# An antibody Fv against a Rhodococcus muconolactone isomerase domain protein

The starting design was an antibody Fv set against a helical face of a muconolactone isomerase domain-containing protein from Rhodococcus. All structures here were computed, as was every verdict on whether binding rose, fell or held; nothing was measured.

Target: MKFVVIATPVPSVDRTPLQAEETRAVQSLHSRGVIERVYSRVDGAQSYTFVEAESAAAARAEIEHLPFYIAGAMTVEIHEVRHVL

Starting Fv: VH: EVQLVESGPALVKPTQTLTLTCSFSGFSFDSYKVRASWIRQPPGKALEWLALINLSKSVKYITYSSSLKTRLTISKDTSKSQVVLTMTNMDPVDTATYYCARGRYVEETQRFTFDLWGRGTLVTVSS VL: QPVLTQPPSASGTPGQRVTISCSGSSSNIGGNGISWYQQVPGTAPKLLIYGNSNRASGVPDRFSGSKSATSASLAISGLQSEDEADYYCAAGPGGPGGRPVFGGGTKLTVL

Predicted complex (target, then binder):
Amino acid sequence: MKFVVIATPVPSVDRTPLQAEETRAVQSLHSRGVIERVYSRVDGAQSYTFVEAESAAAARAEIEHLPFYIAGAMTVEIHEVRHVL
Amino acid sequence: EVQLVESGPALVKPTQTLTLTCSFSGFSFDSYKVRASWIRQPPGKALEWLALINLSKSVKYITYSSSLKTRLTISKDTSKSQVVLTMTNMDPVDTATYYCARGRYVEETQRFTFDLWGRGTLVTVSS
Amino acid sequence: QPVLTQPPSASGTPGQRVTISCSGSSSNIGGNGISWYQQVPGTAPKLLIYGNSNRASGVPDRFSGSKSATSASLAISGLQSEDEADYYCAAGPGGPGGRPVFGGGTKLTVL
Repeated sequence: MKFVVIATPVPSVDRTPLQAEETRAVQSLHSRGVIERVYSRVDGAQSYTFVEAESAAAARAEIEHLPFYIAGAMTVEIHEVRHVL
Repeated sequence: EVQLVESGPALVKPTQTLTLTCSFSGFSFDSYKVRASWIRQPPGKALEWLALINLSKSVKYITYSSSLKTRLTISKDTSKSQVVLTMTNMDPVDTATYYCARGRYVEETQRFTFDLWGRGTLVTVSS
Repeated sequence: QPVLTQPPSASGTPGQRVTISCSGSSSNIGGNGISWYQQVPGTAPKLLIYGNSNRASGVPDRFSGSKSATSASLAISGLQSEDEADYYCAAGPGGPGGRPVFGGGTKLTVL
């Protein structure tokens, strides 16, 4: 099943010290086939992560263990999507 | 040396409010990966989780046991390296050893565990 | 609410292998980390296994852990008399709003 994860930064939490750890965690999920792609909005207001998982619960669990989420530095919306083109 | 020490009354009367303090030493409170928790164990019975609080100075995340949440308040005092649990309307069934525990998201796994426990403090609730 | 199910007791003789199960659901076990705690009578719990299969510092390699989407297992090979204790599994929490879930505990007797 495919999901889009929309992440919005929490402005009161400084993410800069966490960036290297977040990048490693995202790269690990990518190498495992969980994260297919990540896009960042040009203005930095949101990011869009495309996830492959067996269920919505599985997708949510992987995202909830990301450093930014554990630190409360982002909020997420998770939506199931389908391939159209 | 990292240590957790529980303190509070050994005896509480029914209906009174219990206040327990967990004192931390040997590590920094300013980490997004570190949490403090209270877990209790009635004599001869299983562990029962009560509350969890993050120790970071910049944000506050608190969760409570769903069945006890109306009776529980957890707070932190970063200047004293302390975490405090308050439990209202105590009853004899609340007689237990109360443990403070440190939880953390481990670097290698990014998964949570309670890696350090205090020795516990017995609280008896009786008239 | 505790939803992890463990057998209330287990037993073995010295040198044998014993396994303690921990059953839950995909919503509490799932992708969350599984920990195992050993509690010798009269003492506080001690971390034994974290992150499903990693041994805590000082834990002998005869202790091992495994996990599926809905269950976890602790195995003790080469059973010794000092392994007589209560064993608890726990899952999670996941993120900031999550709750840890404990098992009911298993009393291990070494015969």

HC and LC mark the heavy and light chains, each numbered sequentially rather than by an antibody scheme. HC Tyr32 lay against target Leu18, Pro67, Ile70 and Ala71 and hydrogen-bonded to target Glu21, which also formed a salt bridge with HC Lys33. HC Arg35 and Tyr61 bonded to the target backbone at Ile70 and Gly72, respectively. From CDR-H3, HC Tyr105 covered target His65 and Ile70, and HC Arg111 paired with target Glu62. LC Pro96 rested on target Tyr69 and Ile70.

Each mutant was compared with its parent, the best design up to that point.

## Around target Glu21 and the CDR3 loops

HC Y32D + LC G95Y replaced the CDR-H1 tyrosine and a CDR-L3 glycine that grazed target Glu64 and Tyr69. In silico, affinity declined relative to the parent. No reliable pose emerged, so the explanation is an inference: aspartate would give up the ring's packing and bring negative charge toward target Glu21.

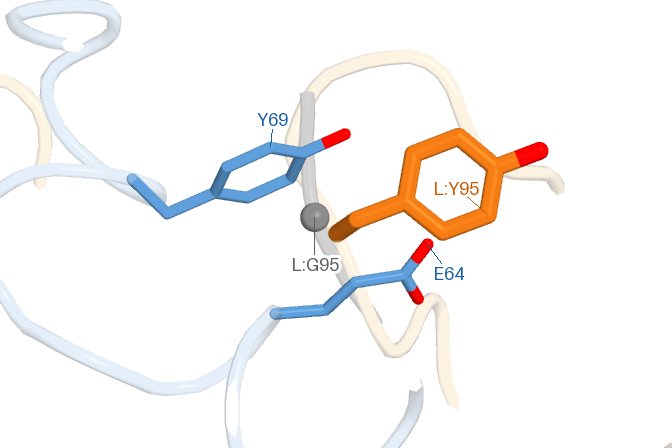
LC G95Y overlaid on the parent's pose near target Glu64 and Tyr69, with the old side chain gray, the new one orange and target residues blue. These views use one predicted model apiece and draw its polar contacts as dashes; only those that persist from model to model count as bonds in the text.

HC E107Y + LC N32I removed a CDR-H3 glutamate lying close to the like charge of target Glu21, and a CDR-L1 asparagine that brushed target His65. The bottom line was poorer predicted binding, with the complex left uncertain. Relieving a repulsion should help, so the parent's contacts do not explain this result.

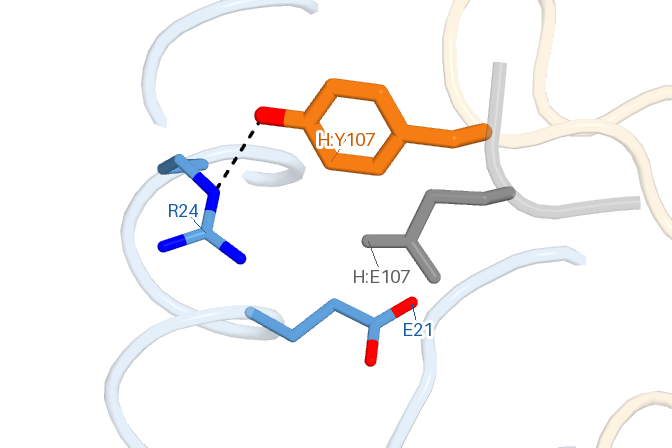
HC E107Y with target Glu21 and Arg24.

HC G103A + LC G98P changed a glycine in each CDR3, neither in steady contact with the target. The modelled interaction gained greatly in strength, and this mutant became the parent. The new residues made no steady contact either, but the pose shifted. HC Tyr32 added packing against target Glu21, HC Lys33 against target Ile70, and HC Ser58 against target Pro17. The salt bridges to target Glu21 and Glu62 disappeared, as did the bond from HC Tyr61 to the target backbone. Alanine and proline restrict backbone freedom, so one or both may have steadied the loops in a better-fitting shape.

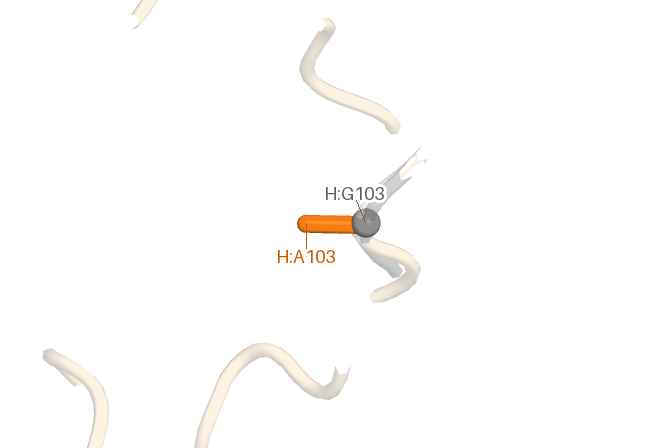
HC G103A, with the old binder overlaid on the new pose and no target residue near enough to draw.

## The heavy chain over target Leu18 and Ile70

HC Y61A + HC Y105L removed two rings. In the new pose, HC Tyr61 touched target Val13 and Gly72, while HC Tyr105 lay on target Ile70 and bonded to the backbone of target Glu64. The pair was predicted to be strongly unfavorable for binding, and gave no dependable pose. Alanine would lose reach, and leucine cannot supply a side-chain hydrogen bond.

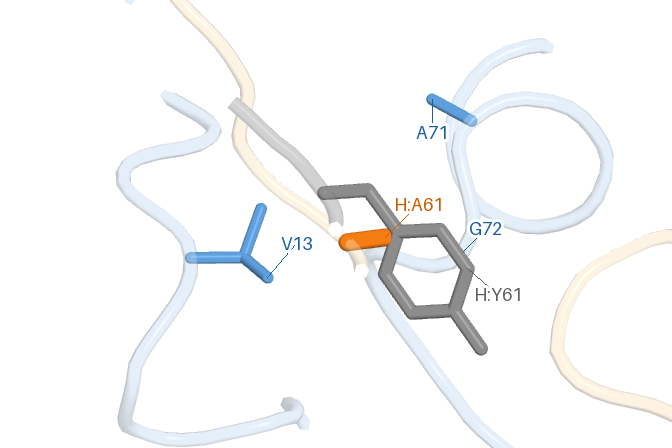
HC Y61A with target Val13, Ala71 and Gly72.

HC K33T + HC N54L + HC V59F + HC Q110R spanned all three heavy-chain loops. HC Lys33 had contacted target Ile70, HC Asn54 had skimmed target Ala71, and HC Val59 had met target Pro17 and Leu18. HC Gln110 had lain against target Ala61 and His65, bonding to the former's backbone. The mutant was computed to be far less sticky and could not be placed reliably. Crowding by the larger CDR-H2 side chains is one possible cause among several.

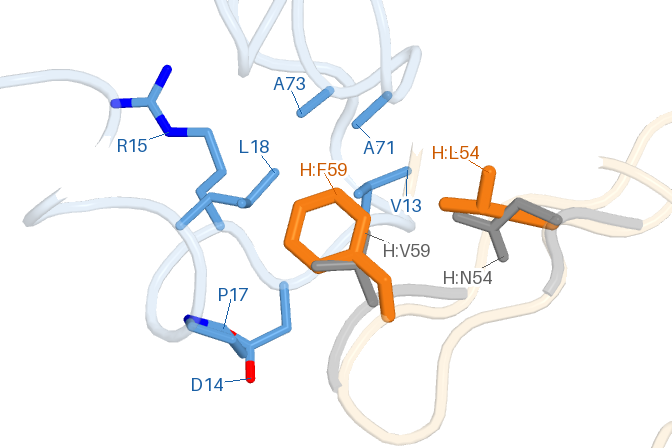
HC V59F and HC N54L with target Val13, Pro17, Leu18 and Ala71.

HC Y32F + HC K33L + HC E107Q + LC G95I altered the two CDR-H1 residues on target Ile70, the glutamate now hydrogen-bonded to target His65, and the glycine skirting target Tyr69, Ile70 and Gly72. Computed affinity fell far below the parent's, leaving the pose unresolved. Phenylalanine keeps the ring but lacks the hydroxyl for target Glu21, a plausible cost that the other three substitutions obscure.

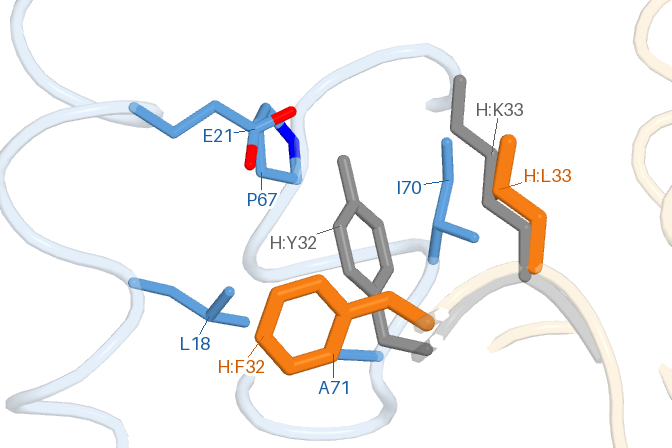
HC Y32F and HC K33L overlaid on the parent's pose, with target Leu18, Glu21, Pro67, Ile70 and Ala71.

HC Y32R + LC P96Y changed the broadly engaged tyrosine and a proline now nestled against target Tyr69, Gly72 and Thr75. The prediction came down to much poorer binding, without a trustworthy complex. Arginine could in principle pair with target Glu21, but would suit the surrounding nonpolar residues poorly, and losing the proline may have loosened CDR-L3.

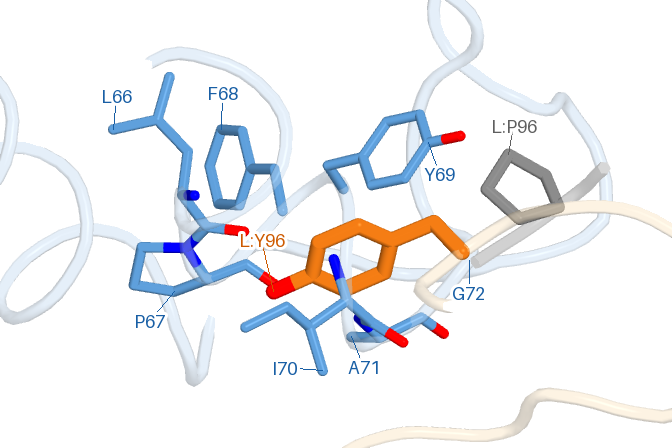
LC P96Y overlaid on the parent's pose beside target residues Leu66 through Gly72.

HC Y32D + HC K33V + HC V59K + HC F112R replaced three residues in contact with target Ile70, along with the valine beside target Pro17 and Leu18. The modelled interaction lost much of its strength, and the docking was uncertain. Three new charges faced largely hydrophobic surface, where shedding their water would probably be costly.

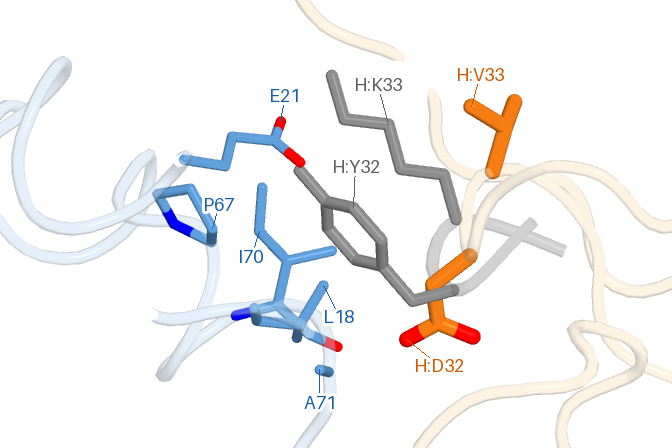
HC Y32D and HC K33V overlaid on the parent's pose, with target Leu18, Glu21, Pro67 and Ile70.

HC Y32R + HC R35I took the ring off target Leu18, Pro67, Ile70 and Ala71 and removed the arginine bonded to the backbone of target Ile70. The combination was computed to be highly unfavorable, with no settled pose. Isoleucine has no side-chain donor, so this mutant probably weakened both polar and nonpolar holds on the same target residue.

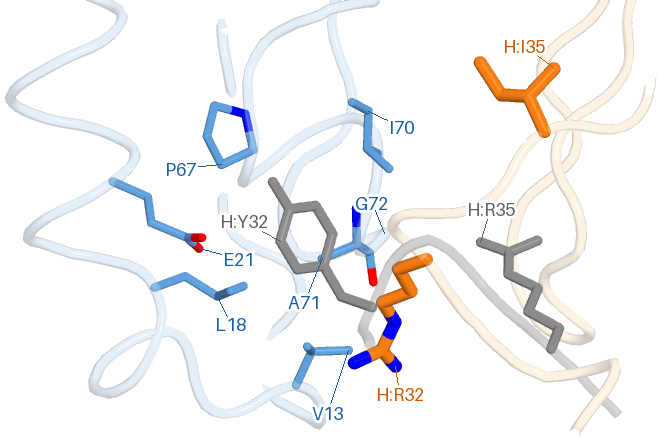
HC Y32R and HC R35I with target Leu18, Glu21, Ile70 and Ala71.

HC K33R + HC N54F + HC V59G + HC R111K exchanged the basic residues at target Ile70 and in a salt bridge with target Glu64, and changed the CDR-H2 residues near target Ala71, Pro17 and Leu18. These rendered the Fv much less sticky in the model, its position unclear. Both charges were preserved, which points tentatively to shape: glycine removes packing and phenylalanine adds bulk.

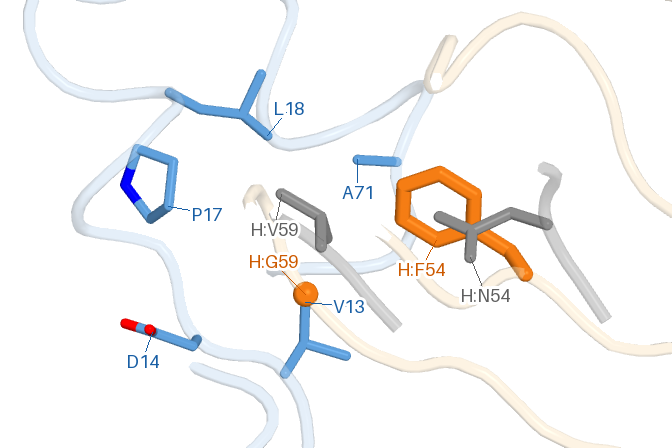
HC V59G and HC N54F with target Val13, Pro17, Leu18 and Ala71.

HC R35S + HC N54W changed the donor to target Ile70 and the asparagine at the edge of target Ala71. In silico, affinity dropped steeply and no convincing pose remained. Serine is probably too short to reach the target backbone, and tryptophan may not fit where asparagine did.

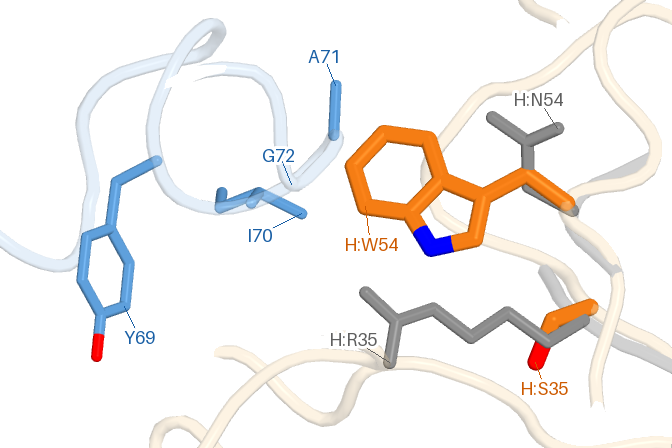
HC N54W and HC R35S overlaid on the parent's pose, with target Tyr69 through Gly72.

HC Y32V + HC R35L + HC K60W + HC Q110I replaced the residues hydrogen-bonded to target Glu21, Ile70 and Ala61, plus a lysine glancing off target Ser12 and Val13. The upshot was far poorer predicted binding and an undefined complex. None of the three aliphatic replacements could make those bonds, suggesting that hydrophobicity alone did not satisfy this surface.

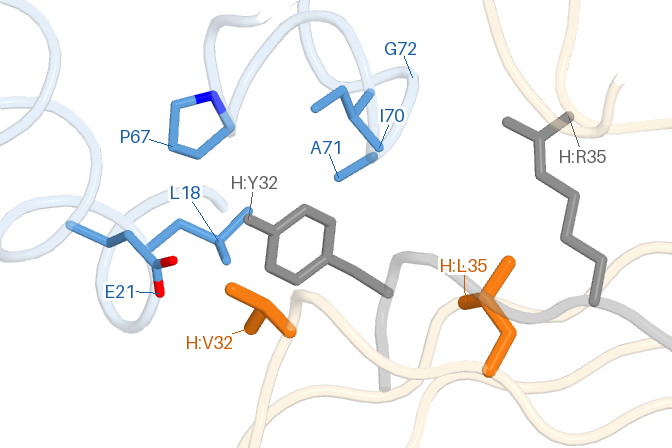
HC Y32V and HC R35L with target Leu18, Glu21, Pro67 and Ile70.

## CDR-L3 beside target Tyr69

LC G95Y + LC P96M changed the glycine and proline bordering target Tyr69 and Gly72. The computed interaction was much weaker than the parent's, and lacked a credible pose. With the heavy chain untouched, the loss traced to this loop, perhaps through added bulk or an altered turn.

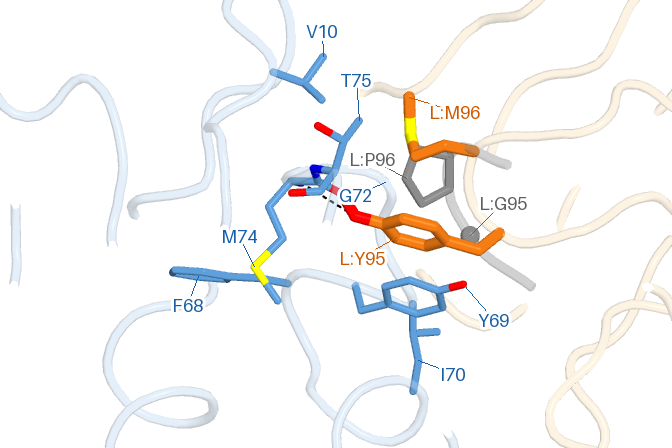
LC G95Y and LC P96M with target Tyr69, Ile70, Gly72 and Thr75.

HC Y105L + LC G94D removed the tyrosine linking target Glu64 and Ile70, and a glycine in light contact with target Tyr69 and Ile70. The pair was predicted to be very unfavorable, and its placement was doubtful. Leucine would again forfeit a hydrogen bond, while aspartate would put a charge beside hydrophobic side chains.

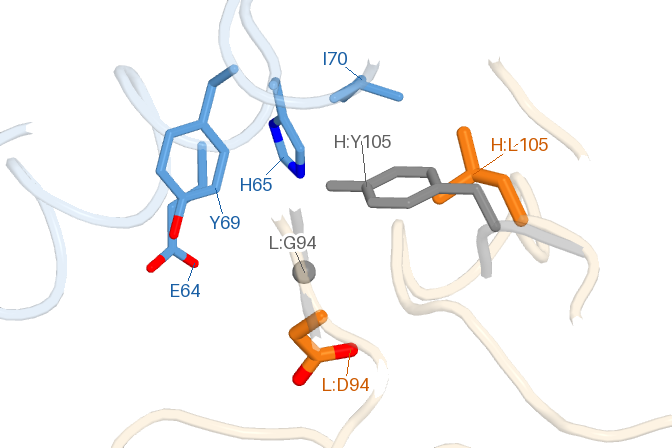
HC Y105L and LC G94D with target Glu64, His65, Tyr69 and Ile70.

HC R35S + LC G95D altered two neighbors of target Ile70, the arginine bonded to its backbone and the glycine just reaching it. The Fv was modelled as far less sticky, with no secure pose. Serine likely lost the bond, and a charged aspartate could not donate one in its place.

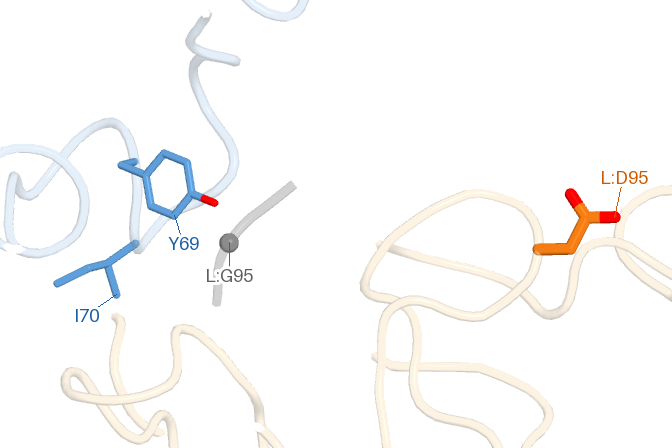
LC G95D overlaid on the parent's pose, with target Tyr69 and Ile70.

## CDR-H2 and the interface rim

HC N54S + HC V59I + LC A56P + LC R99Q changed the CDR-H2 residues near target Ala71, Pro17 and Leu18, and two light-chain residues with no steady target contact. In silico, affinity improved, and this mutant became the parent. HC Ile59 touched only target Leu18, and the other three made no lasting contact. HC Tyr61 lost target Val13, and HC Gln110 lost its bond to target Ala61. The contacts therefore do not explain the gain, which might reflect loop conformation.

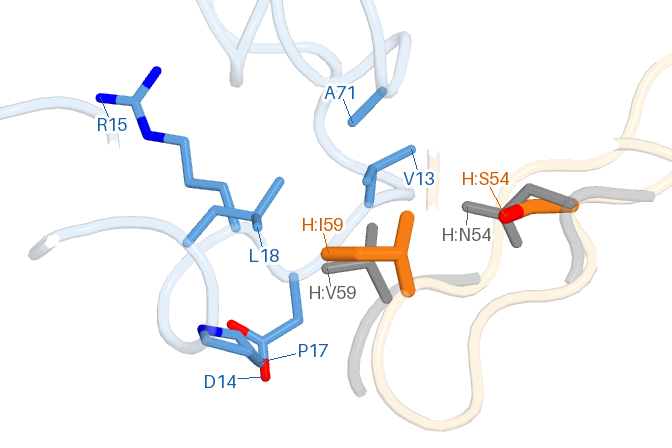
HC V59I and HC N54S with target Val13, Pro17, Leu18 and Ala71.

HC Q110T + LC G95S replaced a glutamine that now touched target Ala61 and His65 and bonded to target Glu64, and the glycine skirting target Tyr69, Ile70 and Gly72. The net prediction was improved binding, and both were carried forward. HC Thr110 kept the bond to target Glu64 and lay against it and His65. LC Ser95 settled against target Tyr69 and Ile70, adding a hydrogen bond to the latter's backbone. A small, neutral donor seemed to suit a spot where tyrosine, isoleucine and aspartate had accompanied losses, though the threonine may share the credit.

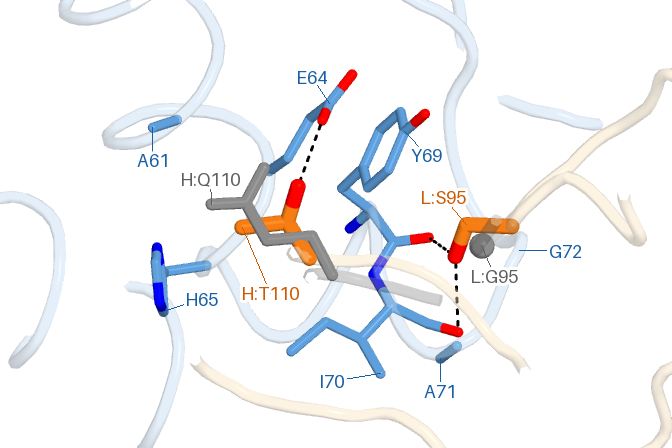
HC Q110T and LC G95S with target Glu64, His65, Tyr69 and Ile70.

HC K60F + HC Y61E changed the lysine at the fringe of target Ser12 and Val13 and the tyrosine lying over target Gly72. The modelled interaction lost a great deal of strength, and the pose became unreliable. A flat ring can sit closely against a glycine, which glutamate would probably do poorly.

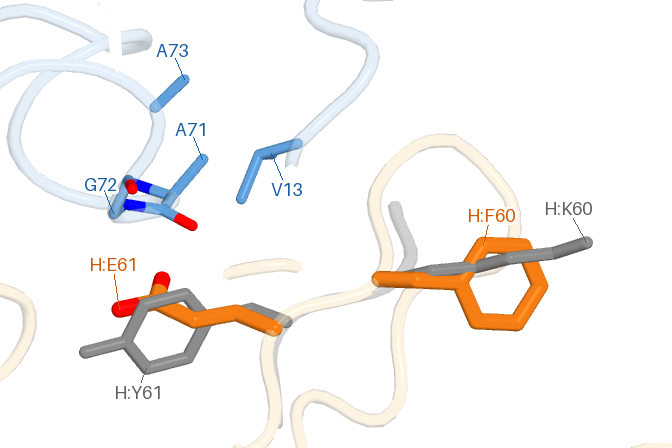
HC Y61E and HC K60F overlaid on the parent's pose, with target Val13, Ala71, Gly72 and Ala73.

## What the target wants

The best design carried HC N54S + V59I + G103A + Q110T and LC A56P + G95S + G98P + R99Q. It was predicted to bind far better than the start, with a confidently modelled interface.

Final Fv: VH: EVQLVESGPALVKPTQTLTLTCSFSGFSFDSYKVRASWIRQPPGKALEWLALISLSKSIKYITYSSSLKTRLTISKDTSKSQVVLTMTNMDPVDTATYYCARARYVEETTRFTFDLWGRGTLVTVSS VL: QPVLTQPPSASGTPGQRVTISCSGSSSNIGGNGISWYQQVPGTAPKLLIYGNSNRPSGVPDRFSGSKSATSASLAISGLQSEDEADYYCAAGPGSPGPQPVFGGGTKLTVL

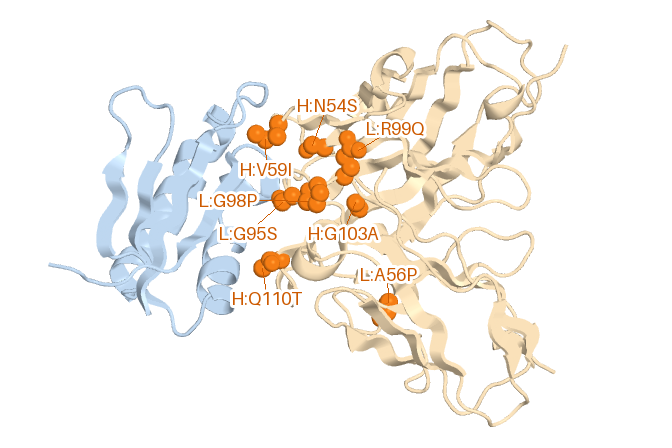
The final complex, with the target pale blue, the binder pale orange and side chains differing from the start as orange spheres.

Every mutant combined substitutions, so preferences at individual positions remain inferences. The predictions favored surrounding target Ile70, using HC Tyr32, Lys33, Tyr105 and Phe112 against its side chain and donors at HC Arg35 and LC Ser95 for its backbone. They favored tyrosine at HC 32, spanning the nonpolar patch while bonding to target Glu21, and keeping HC Tyr61 and LC Pro96 beside target Gly72.

At the edges, they favored a medium aliphatic residue at HC 59 for target Leu18, a small one at HC 54, and polar partners at HC 105, 107, 110 and 111 for target Glu64 and His65. The largest predicted gain came from replacing two non-contacting CDR3 glycines with more constrained residues. The predictions argued against new charges on the hydrophobic patch, bulk at HC 54 or LC 95, and trading hydrogen-bonding side chains for purely nonpolar ones.